Nanobody design against a Gemmatimonadota FeoA-like protein

The target was a ferrous iron transporter FeoA-like domain-containing protein from Gemmatimonadota, possibly a single domain of it.

Target sequence: MRLPPFLKRLFGRTPRPAAGPSPCDSCPLAACAAGSRATVLCIVCPAHDAHRLRTLGLFEGVTVGVVDTRSGLVLDVRGSRLALGAAIAAGITVQPLRA

Starting nanobody: QVQLVESGGGLVQAGDSLRLSCAASGRTSSIHLMAWFRQAPGKEREFVAAIISISGVTYYADSVRGRFTISKDNAKNTVNLRMNSLKSEDTAIYYCAAAPPGGIVSKEEEEDYDYWGQGTQVTVSS

Here is the predicted structure of the unmutated complex.
Amino acid sequence: MRLPPFLKRLFGRTPRPAAGPSPCDSCPLAACAAGSRATVLCIVCPAHDAHRLRTLGLFEGVTVGVVDTRSGLVLDVRGSRLALGAAIAAGITVQPLRA
Amino acid sequence: QVQLVESGGGLVQAGDSLRLSCAASGRTSSIHLMAWFRQAPGKEREFVAAIISISGVTYYADSVRGRFTISKDNAKNTVNLRMNSLKSEDTAIYYCAAAPPGGIVSKEEEEDYDYWGQGTQVTVSS
């Protein structure tokens, strides 16, 4: 038997910041404008991609910059540029940051 | 604190269409991903389709792509599965499932879903 969902929640994600805005403030990563920054809330992906995304620095709680949306989605992840394919980008939900 | 109730199952003939509904109640703001799974007699439960609540992005198992359509009714907190061109192989108990926001969720893994309905039987006769 694999880890129960409750334990997976404790091990598989970071706690959200205290009492932020409701889920209504979240949006798909692909909808963010170039030049904006956002914090990753959730990633829905195939099981085989989960470890690879974490290795690239992409996981719940990380803040990313949206660099370019015209030739595909390019992110700044902790100072490194990361180009995402459309399928992976579609599964990422973020909370945009305010200045 | 989320409750899921499936409806719309029944007996149909091969080639027919059927529409399943899943009504969510309780703390529905705790739902990020909703999915349908199915379990045929003597087989393991398998992924059918999923939809991300906020974006409307959809996913399908290969066995149903092109025949089934998952959609969300924003006004009623319901997720629907329209099943066209049904085959005898689609005979199963269909379960609605939901996962909260946070972390990385593997859409095909039933262990990643916190909330489950009781299931509704779909039987496709030849």

The site centred on the target strand from Leu41 to Cys45, flanked by Thr93, the helical residues Ala47, Ala50, Arg54, Ala90 and Gly91, and loop residues including Pro28 and Glu60. All structures and binding outcomes here were computed, and none was measured in an experiment. Numbering runs sequentially along each chain, without an antibody scheme. Mutations were always in the nanobody, and the starting design served as the first lead.

Mutant 1. The mutations were p.Ser55Asn, p.Tyr59Asp and p.Asp114Lys. Ser55 had rested on target Pro28, Tyr59 had covered target Val44, and Asp114 had formed a salt bridge with target Arg9. The set was predicted to be very harmful, and no reliable pose emerged. Placing a charge beside valine and reversing a salt-bridge partner were both plausible causes.

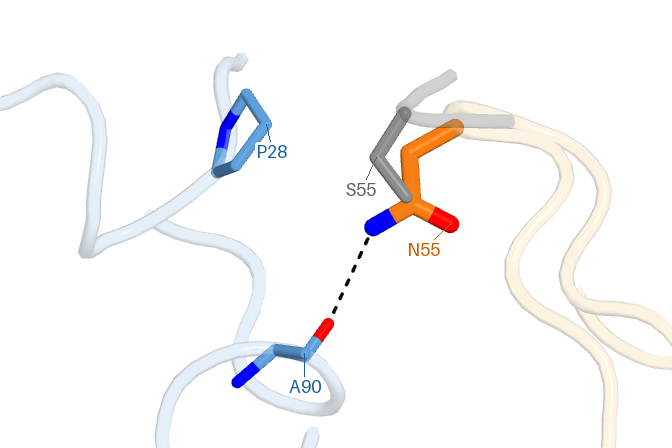
The p.Ser55Asn site with target Pro28 and Ala90, showing the old side chain in gray, the new in orange and target residues in blue. Throughout, dashed lines are the polar contacts of just the one model drawn; the text counts only contacts that most of the models share.

Mutant 2. Here p.Ile52Leu accompanied p.Val105Phe. Ile52 had contacted target Val44 and Gly91, while Val105 made backbone-to-backbone hydrogen bonds with target Ile43 and Cys45. Predicted harm was severe, and the nanobody could not be placed with confidence. A phenyl ring may have crowded the paired backbones, though the altered branching at 52 could also have mattered.

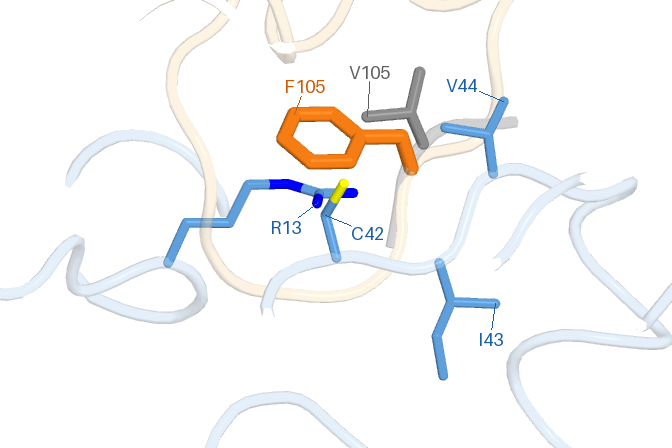
The p.Val105Phe site with target Cys42, Ile43 and Val44.

Mutant 3. This paired p.Gly102Arg with p.Glu108Met. Gly102 had grazed target Arg13, Leu41, Cys42 and Glu60, and Glu108 had brushed target Cys45, Pro46 and Ala47. The pair was predicted to be harmful, leaving the pose uncertain. Such faint contacts explained little, although glycine may have allowed a loop shape that arginine disfavored.

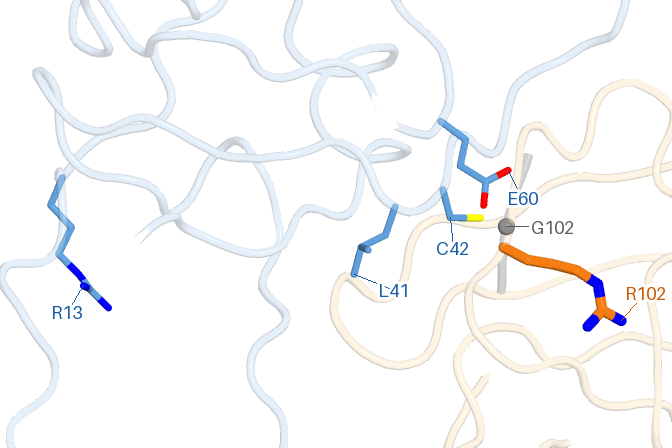
The p.Gly102Arg site with target Arg13, Leu41, Cys42 and Glu60.

Mutant 4. In CDR3, p.Pro100Asp replaced a residue just within reach of target Arg13, and p.Val105Trp replaced the backbone partner of target Ile43 and Cys45. Together they were predicted to be strongly harmful. No dependable complex formed, which again suggested limited room for a ring at 105, though proline's rigidity was lost too.

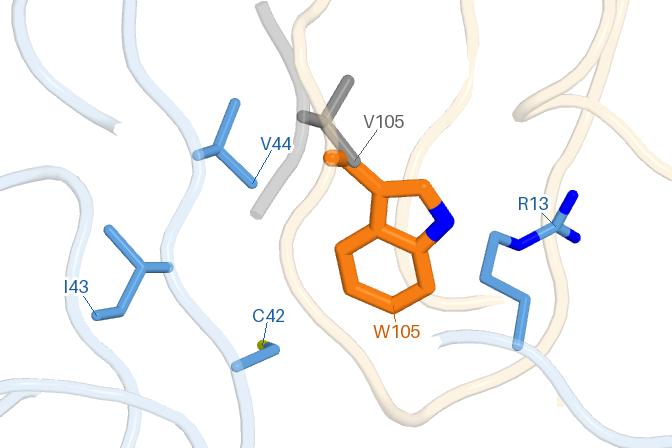
The p.Val105Trp site with target Cys42, Ile43 and Val44.

Mutant 5. This combined p.Ile54Leu, p.Ser55Asp and p.Tyr115Leu. Ile54 had skimmed target Ser26 and Thr93, Ser55 had met target Pro28, and Tyr115 had no stable partner. The prediction was that they were harmful. With the pose unresolved, the cause stayed open, but a carboxylate might have been poorly solvated against proline.

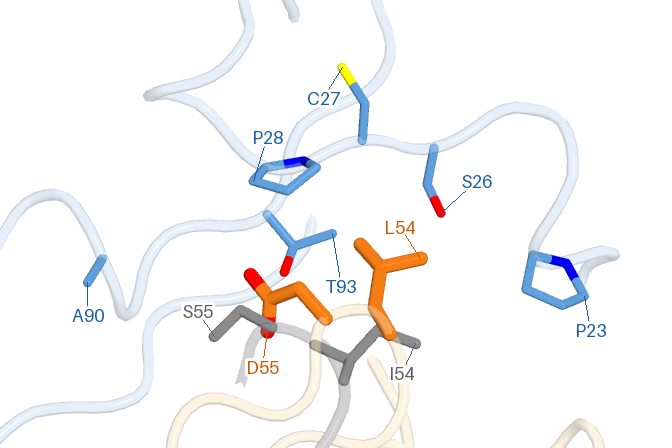
The p.Ile54Leu and p.Ser55Asp sites with target Ser26, Pro28, Ala90 and Thr93.

Mutant 6. The changes were p.Pro101Leu and p.Glu110Pro. Pro101 had only grazed target Arg16 and Cys42, and Glu110 had made no lasting contact. The pair was predicted to be helpful and became the current lead. Leu101 settled against target Leu41, Cys42 and Thr93, suggesting that a longer aliphatic side chain could reach this largely nonpolar patch. Pro110 stayed clear of the target, but might have stiffened the loop.

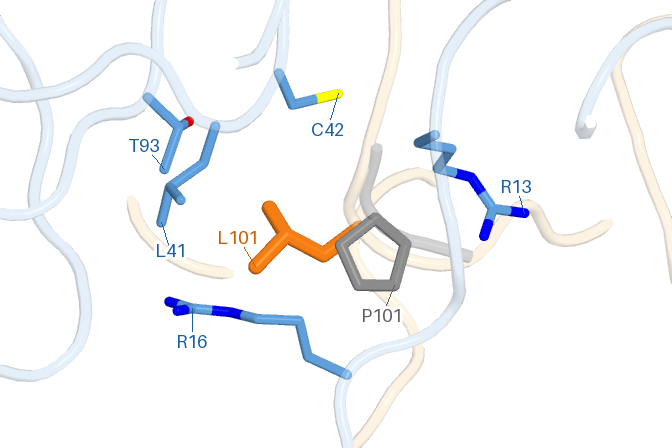
The p.Pro101Leu site with target Arg16, Leu41, Cys42 and Thr93.

Mutant 7. This carried p.Ile52Ala, p.Leu101Trp and p.Glu111Trp. Ile52 had covered target Val44 and Gly91, Leu101 had lain against target Leu41, Cys42 and Thr93, and Glu111 had brushed target Pro5. The combination was predicted to be highly harmful. Ala52 lost contact, Trp101 exchanged target Leu41 for Ser22, and Trp111 leaned on target Pro5. Nanobody Ser29 and Ser30 gained contacts with target Ser22 and Ala19 respectively, but His32 lost its hydrogen bond to target Thr93. Peripheral gains apparently could not offset central losses.

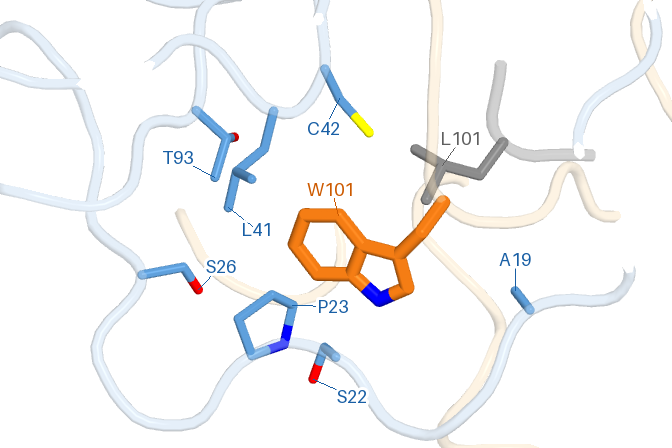
The p.Leu101Trp site with target Ser22, Leu41, Cys42 and Thr93.

Mutant 8. The set comprised p.Ser55Asn, p.Val105Ile and p.Glu108Asp. Ser55 had touched target Pro28, Val105 had paired with the target strand, and Glu108 in this lead had hydrogen-bonded to the target Ala47 backbone. Predicted to be helpful, all three passed into the current lead. Asn55 added a hydrogen bond to the target Ala90 backbone, and Asp108 preserved the bond to Ala47. Ile105 kept the pairing while its extra carbon reached target Cys42 and Val44. Either gain could have contributed, and Asn55 now seemed an unlikely cause of mutant 1's result.

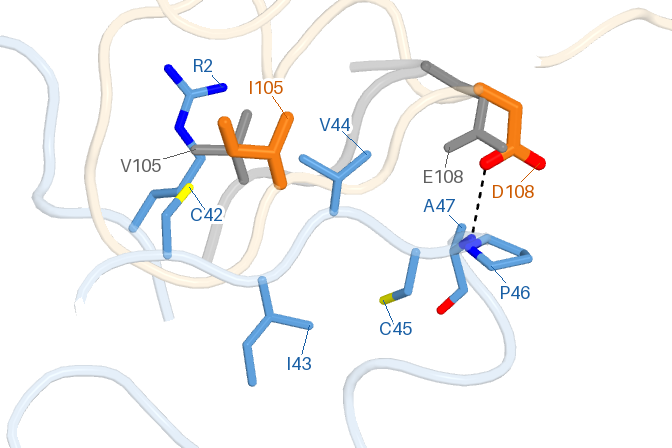
The p.Val105Ile and p.Glu108Asp sites with target Cys42, Val44, Pro46 and Ala47.

Mutant 9. The reversion p.Ile105Val came with p.Lys107Pro. Ile105 had nestled against target Cys42 and Val44, while Lys107 had contacted target Cys45 and Pro46 and bonded to the Cys45 backbone. These were predicted to be harmful. Val105 kept its backbone bonds but lost the side-chain contacts. Pro107 touched target Val44 and Cys45 without the backbone bond, presumably because proline has no amide hydrogen. Nanobody Ser106 gained bonds to the target Cys45 and Ala47 backbones, while Asp108 lost its bond to Ala47.

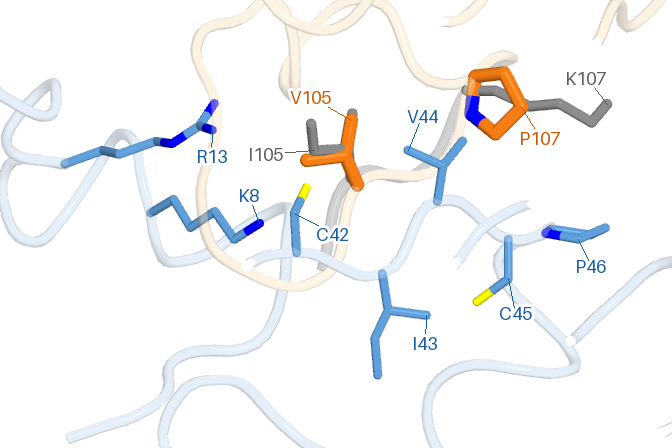
The p.Ile105Val and p.Lys107Pro sites with target Cys42 to Pro46, the old binder overlaid on the new pose.

Mutant 10. This joined p.Gly102Ser, p.Ile105Tyr and p.Lys107Gly. Gly102 had skirted target Leu41, Cys42 and Glu60, while Ile105 and Lys107 had gripped the target strand through both backbone and side chain. The predicted effect was severely harmful, with no trustworthy pose. Tyrosine may have crowded the strand as the other rings seemed to, and Gly107 may have loosened the loop.

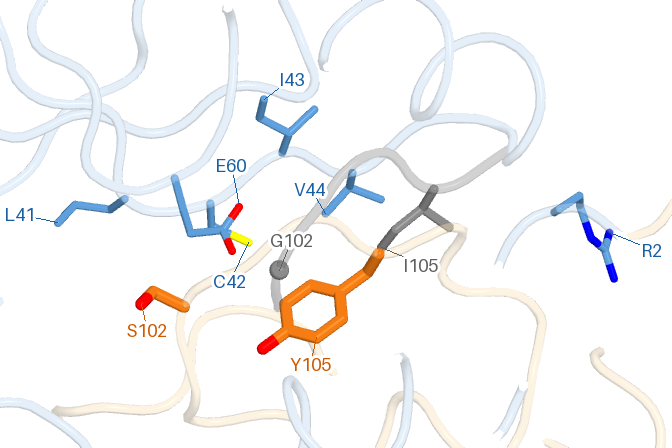
The p.Ile105Tyr and p.Gly102Ser sites with target Leu41 to Val44 and Glu60.

Mutant 11. Next came p.Val57Met and p.Asp112Tyr. Val57 had rested on target Ala90, and Asp112 by now only brushed target Lys8. The pair was predicted to be very harmful. Met57 still met target Ala90, and Tyr112 found no stable partner. The contacts did not account for so large a fall, though losing an acid near the target's basic N-terminal segment may have contributed.

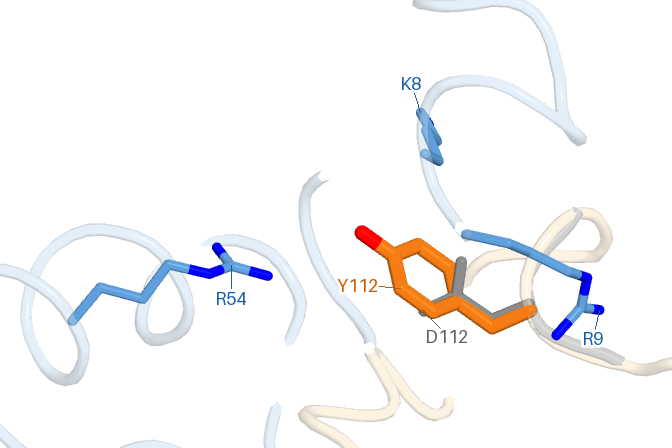
The p.Asp112Tyr site with target Lys8, Arg9 and Arg54, the old binder overlaid on the new pose.

Mutant 12. The mutations were p.Ser29Asp, p.Ile54Leu and p.Asp108Met. Ser29 had no regular contact, Ile54 had fitted against target Cys27, Pro28 and Thr93, and Asp108 had bonded to the target Ala47 backbone. A strongly harmful effect was predicted, and the pose became unreliable. Methionine was a poor substitute for a hydrogen-bonding carboxylate, and leucine may have fitted less well at 54, but neither was tested alone.

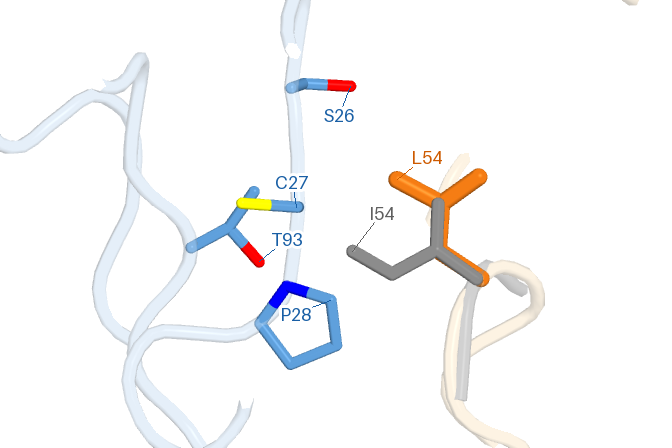
The p.Ile54Leu site with target Cys27, Pro28 and Thr93, the mutant overlaid on the earlier pose.

Mutant 13. Adjacent residues changed in p.Gly103Phe and p.Ile104Ala. The Gly103 backbone had bonded to target Leu41, Ile43 and Glu60, and Ile104 had lodged among target Ile43, Ala50 and Arg54. This was predicted to be highly harmful, yielding no credible placement. Phenylalanine probably obstructed the close backbone approach, while alanine would have left the neighboring hollow underfilled.

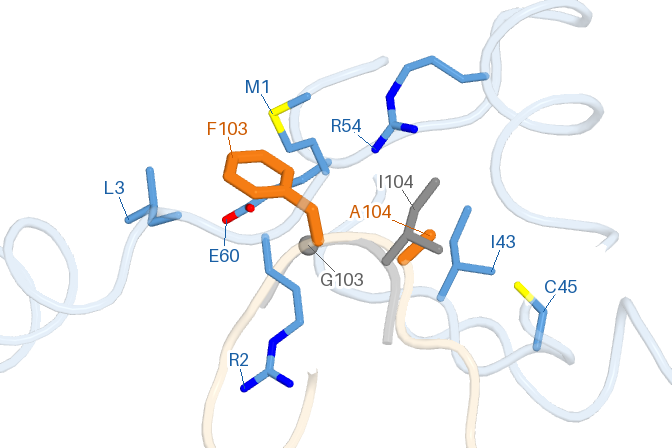
The p.Gly103Phe and p.Ile104Ala sites with target Ile43, Arg54 and Glu60, the mutant overlaid on the earlier pose.

Mutant 14. Here p.Ile104Trp changed the residue among target Ile43, Ala50 and Arg54, and p.Asp108Met changed the one bonded to target Ala47. Predicted harm was again large, and no pose was convincing. Tryptophan may have overfilled the hollow, although Met108 had also appeared in the harmful mutants 3 and 12.

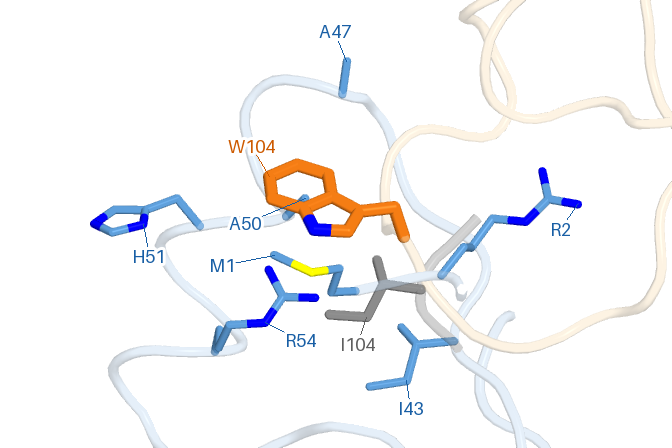
The p.Ile104Trp site with target Ile43, Ala50 and Arg54, the mutant overlaid on the earlier pose.

Mutant 15. This paired p.Lys107Tyr with p.Glu109Arg. Lys107 had lain along target Cys45 and Pro46, bonding to the Cys45 backbone, and Glu109 had contacted target Ala47. The mutations were predicted to be helpful, and both entered the current lead. Tyr107 retained lysine's contacts and added target Val44, suggesting that a ring suited this nonpolar surface. Arg109 still met target Ala47, so its share was unclear.

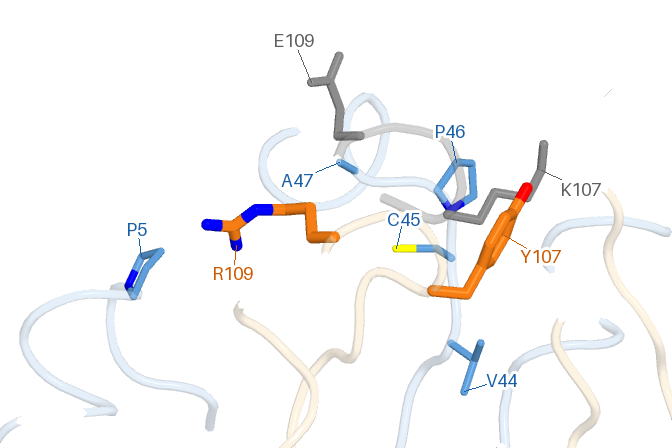
The p.Lys107Tyr and p.Glu109Arg sites with target Val44 to Ala47.

Mutant 16. The changes were p.Ser30Ile, p.His32Ile and p.Glu111Asn. His32 had contacted target Cys42 and hydrogen-bonded to target Thr93, while the other two lacked steady partners. The trio was predicted to be harmful. Ile32 only grazed those residues, Ile30 brushed target Pro23, and Asn111 made a backbone hydrogen bond with target Arg13. Losing histidine's fit and polar bond was the likeliest cost.

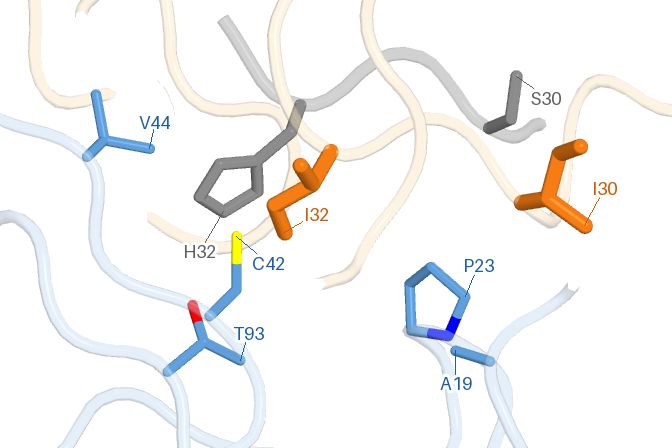
The p.His32Ile and p.Ser30Ile sites with target Pro23, Cys42 and Thr93.

Mutant 17. In p.Arg27Lys and p.Glu111Gln, neither original residue had consistently touched the target. The pair was predicted to be harmless but no improvement, so the current lead stood. Lys27 remained unengaged and Gln111 merely skimmed target Pro5, as might be expected of conservative changes outside the core.

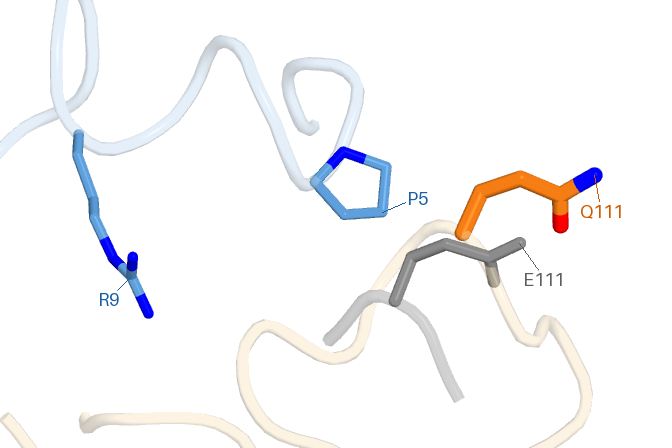
The p.Glu111Gln site with target Pro5 and Arg9.

Mutant 18. This combined p.Ile52Val with the reversion p.Tyr107Lys. Both original residues had covered target Val44, and Tyr107 had also met target Cys45 and Pro46. The result was predicted to be very harmful. Val52 fell out of contact, while Lys107 kept only target Pro46 and the Cys45 backbone bond. Uncovering Val44 from two sides probably drove the loss.

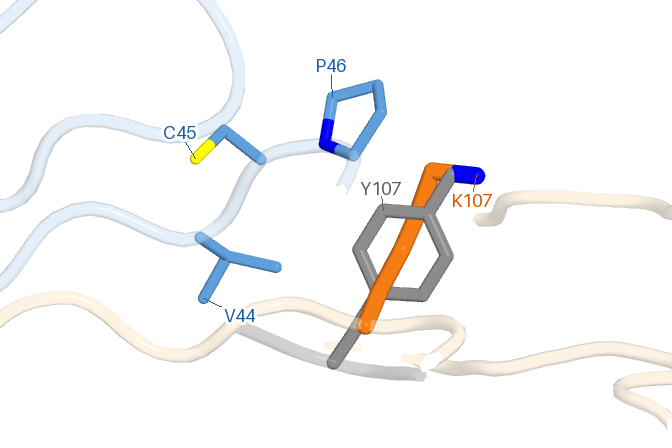
The p.Tyr107Lys site with target Val44, Cys45 and Pro46.

The best design overall was mutant 15, predicted to be far better than the start and modelled with a confident interface. It carried p.Ser55Asn, p.Pro101Leu, p.Val105Ile, p.Lys107Tyr, p.Glu108Asp, p.Glu109Arg and p.Glu110Pro.

Final nanobody: QVQLVESGGGLVQAGDSLRLSCAASGRTSSIHLMAWFRQAPGKEREFVAAIISINGVTYYADSVRGRFTISKDNAKNTVNLRMNSLKSEDTAIYYCAAAPLGGIISYDRPEDYDYWGQGTQVTVSS

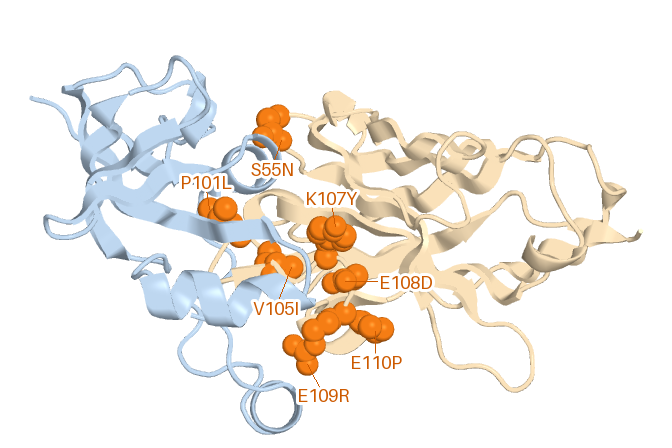
The final complex, with the target pale blue, the nanobody pale orange and side chains differing from the start as orange spheres.

Because mutations came in groups, preferences at single positions remained inferences. The predictions favored a CDR3 whose backbone paired with target Ile43 and Cys45 through positions 103, 105 and 107. Glycine suited 103, isoleucine suited 104 and 105, and tyrosine suited 107, with Leu101 covering target Leu41 and Cys42. Nanobody Leu33, Ile52 and Tyr59 completed the nonpolar cover over target Val44, while Ile54 and Val57 met target Pro28 and Ala90 respectively. At the rim, the predictions favored hydrogen-bonding side chains: His32 for target Thr93, Asn55 for the target Ala90 backbone and Asp108 for the target Ala47 backbone. They argued against aromatics at 101 and 103 to 105, shorter side chains at 52 and 104, proline or glycine at 107, methionine at 108, and trading central contacts for new ones on the target's N-terminal segment.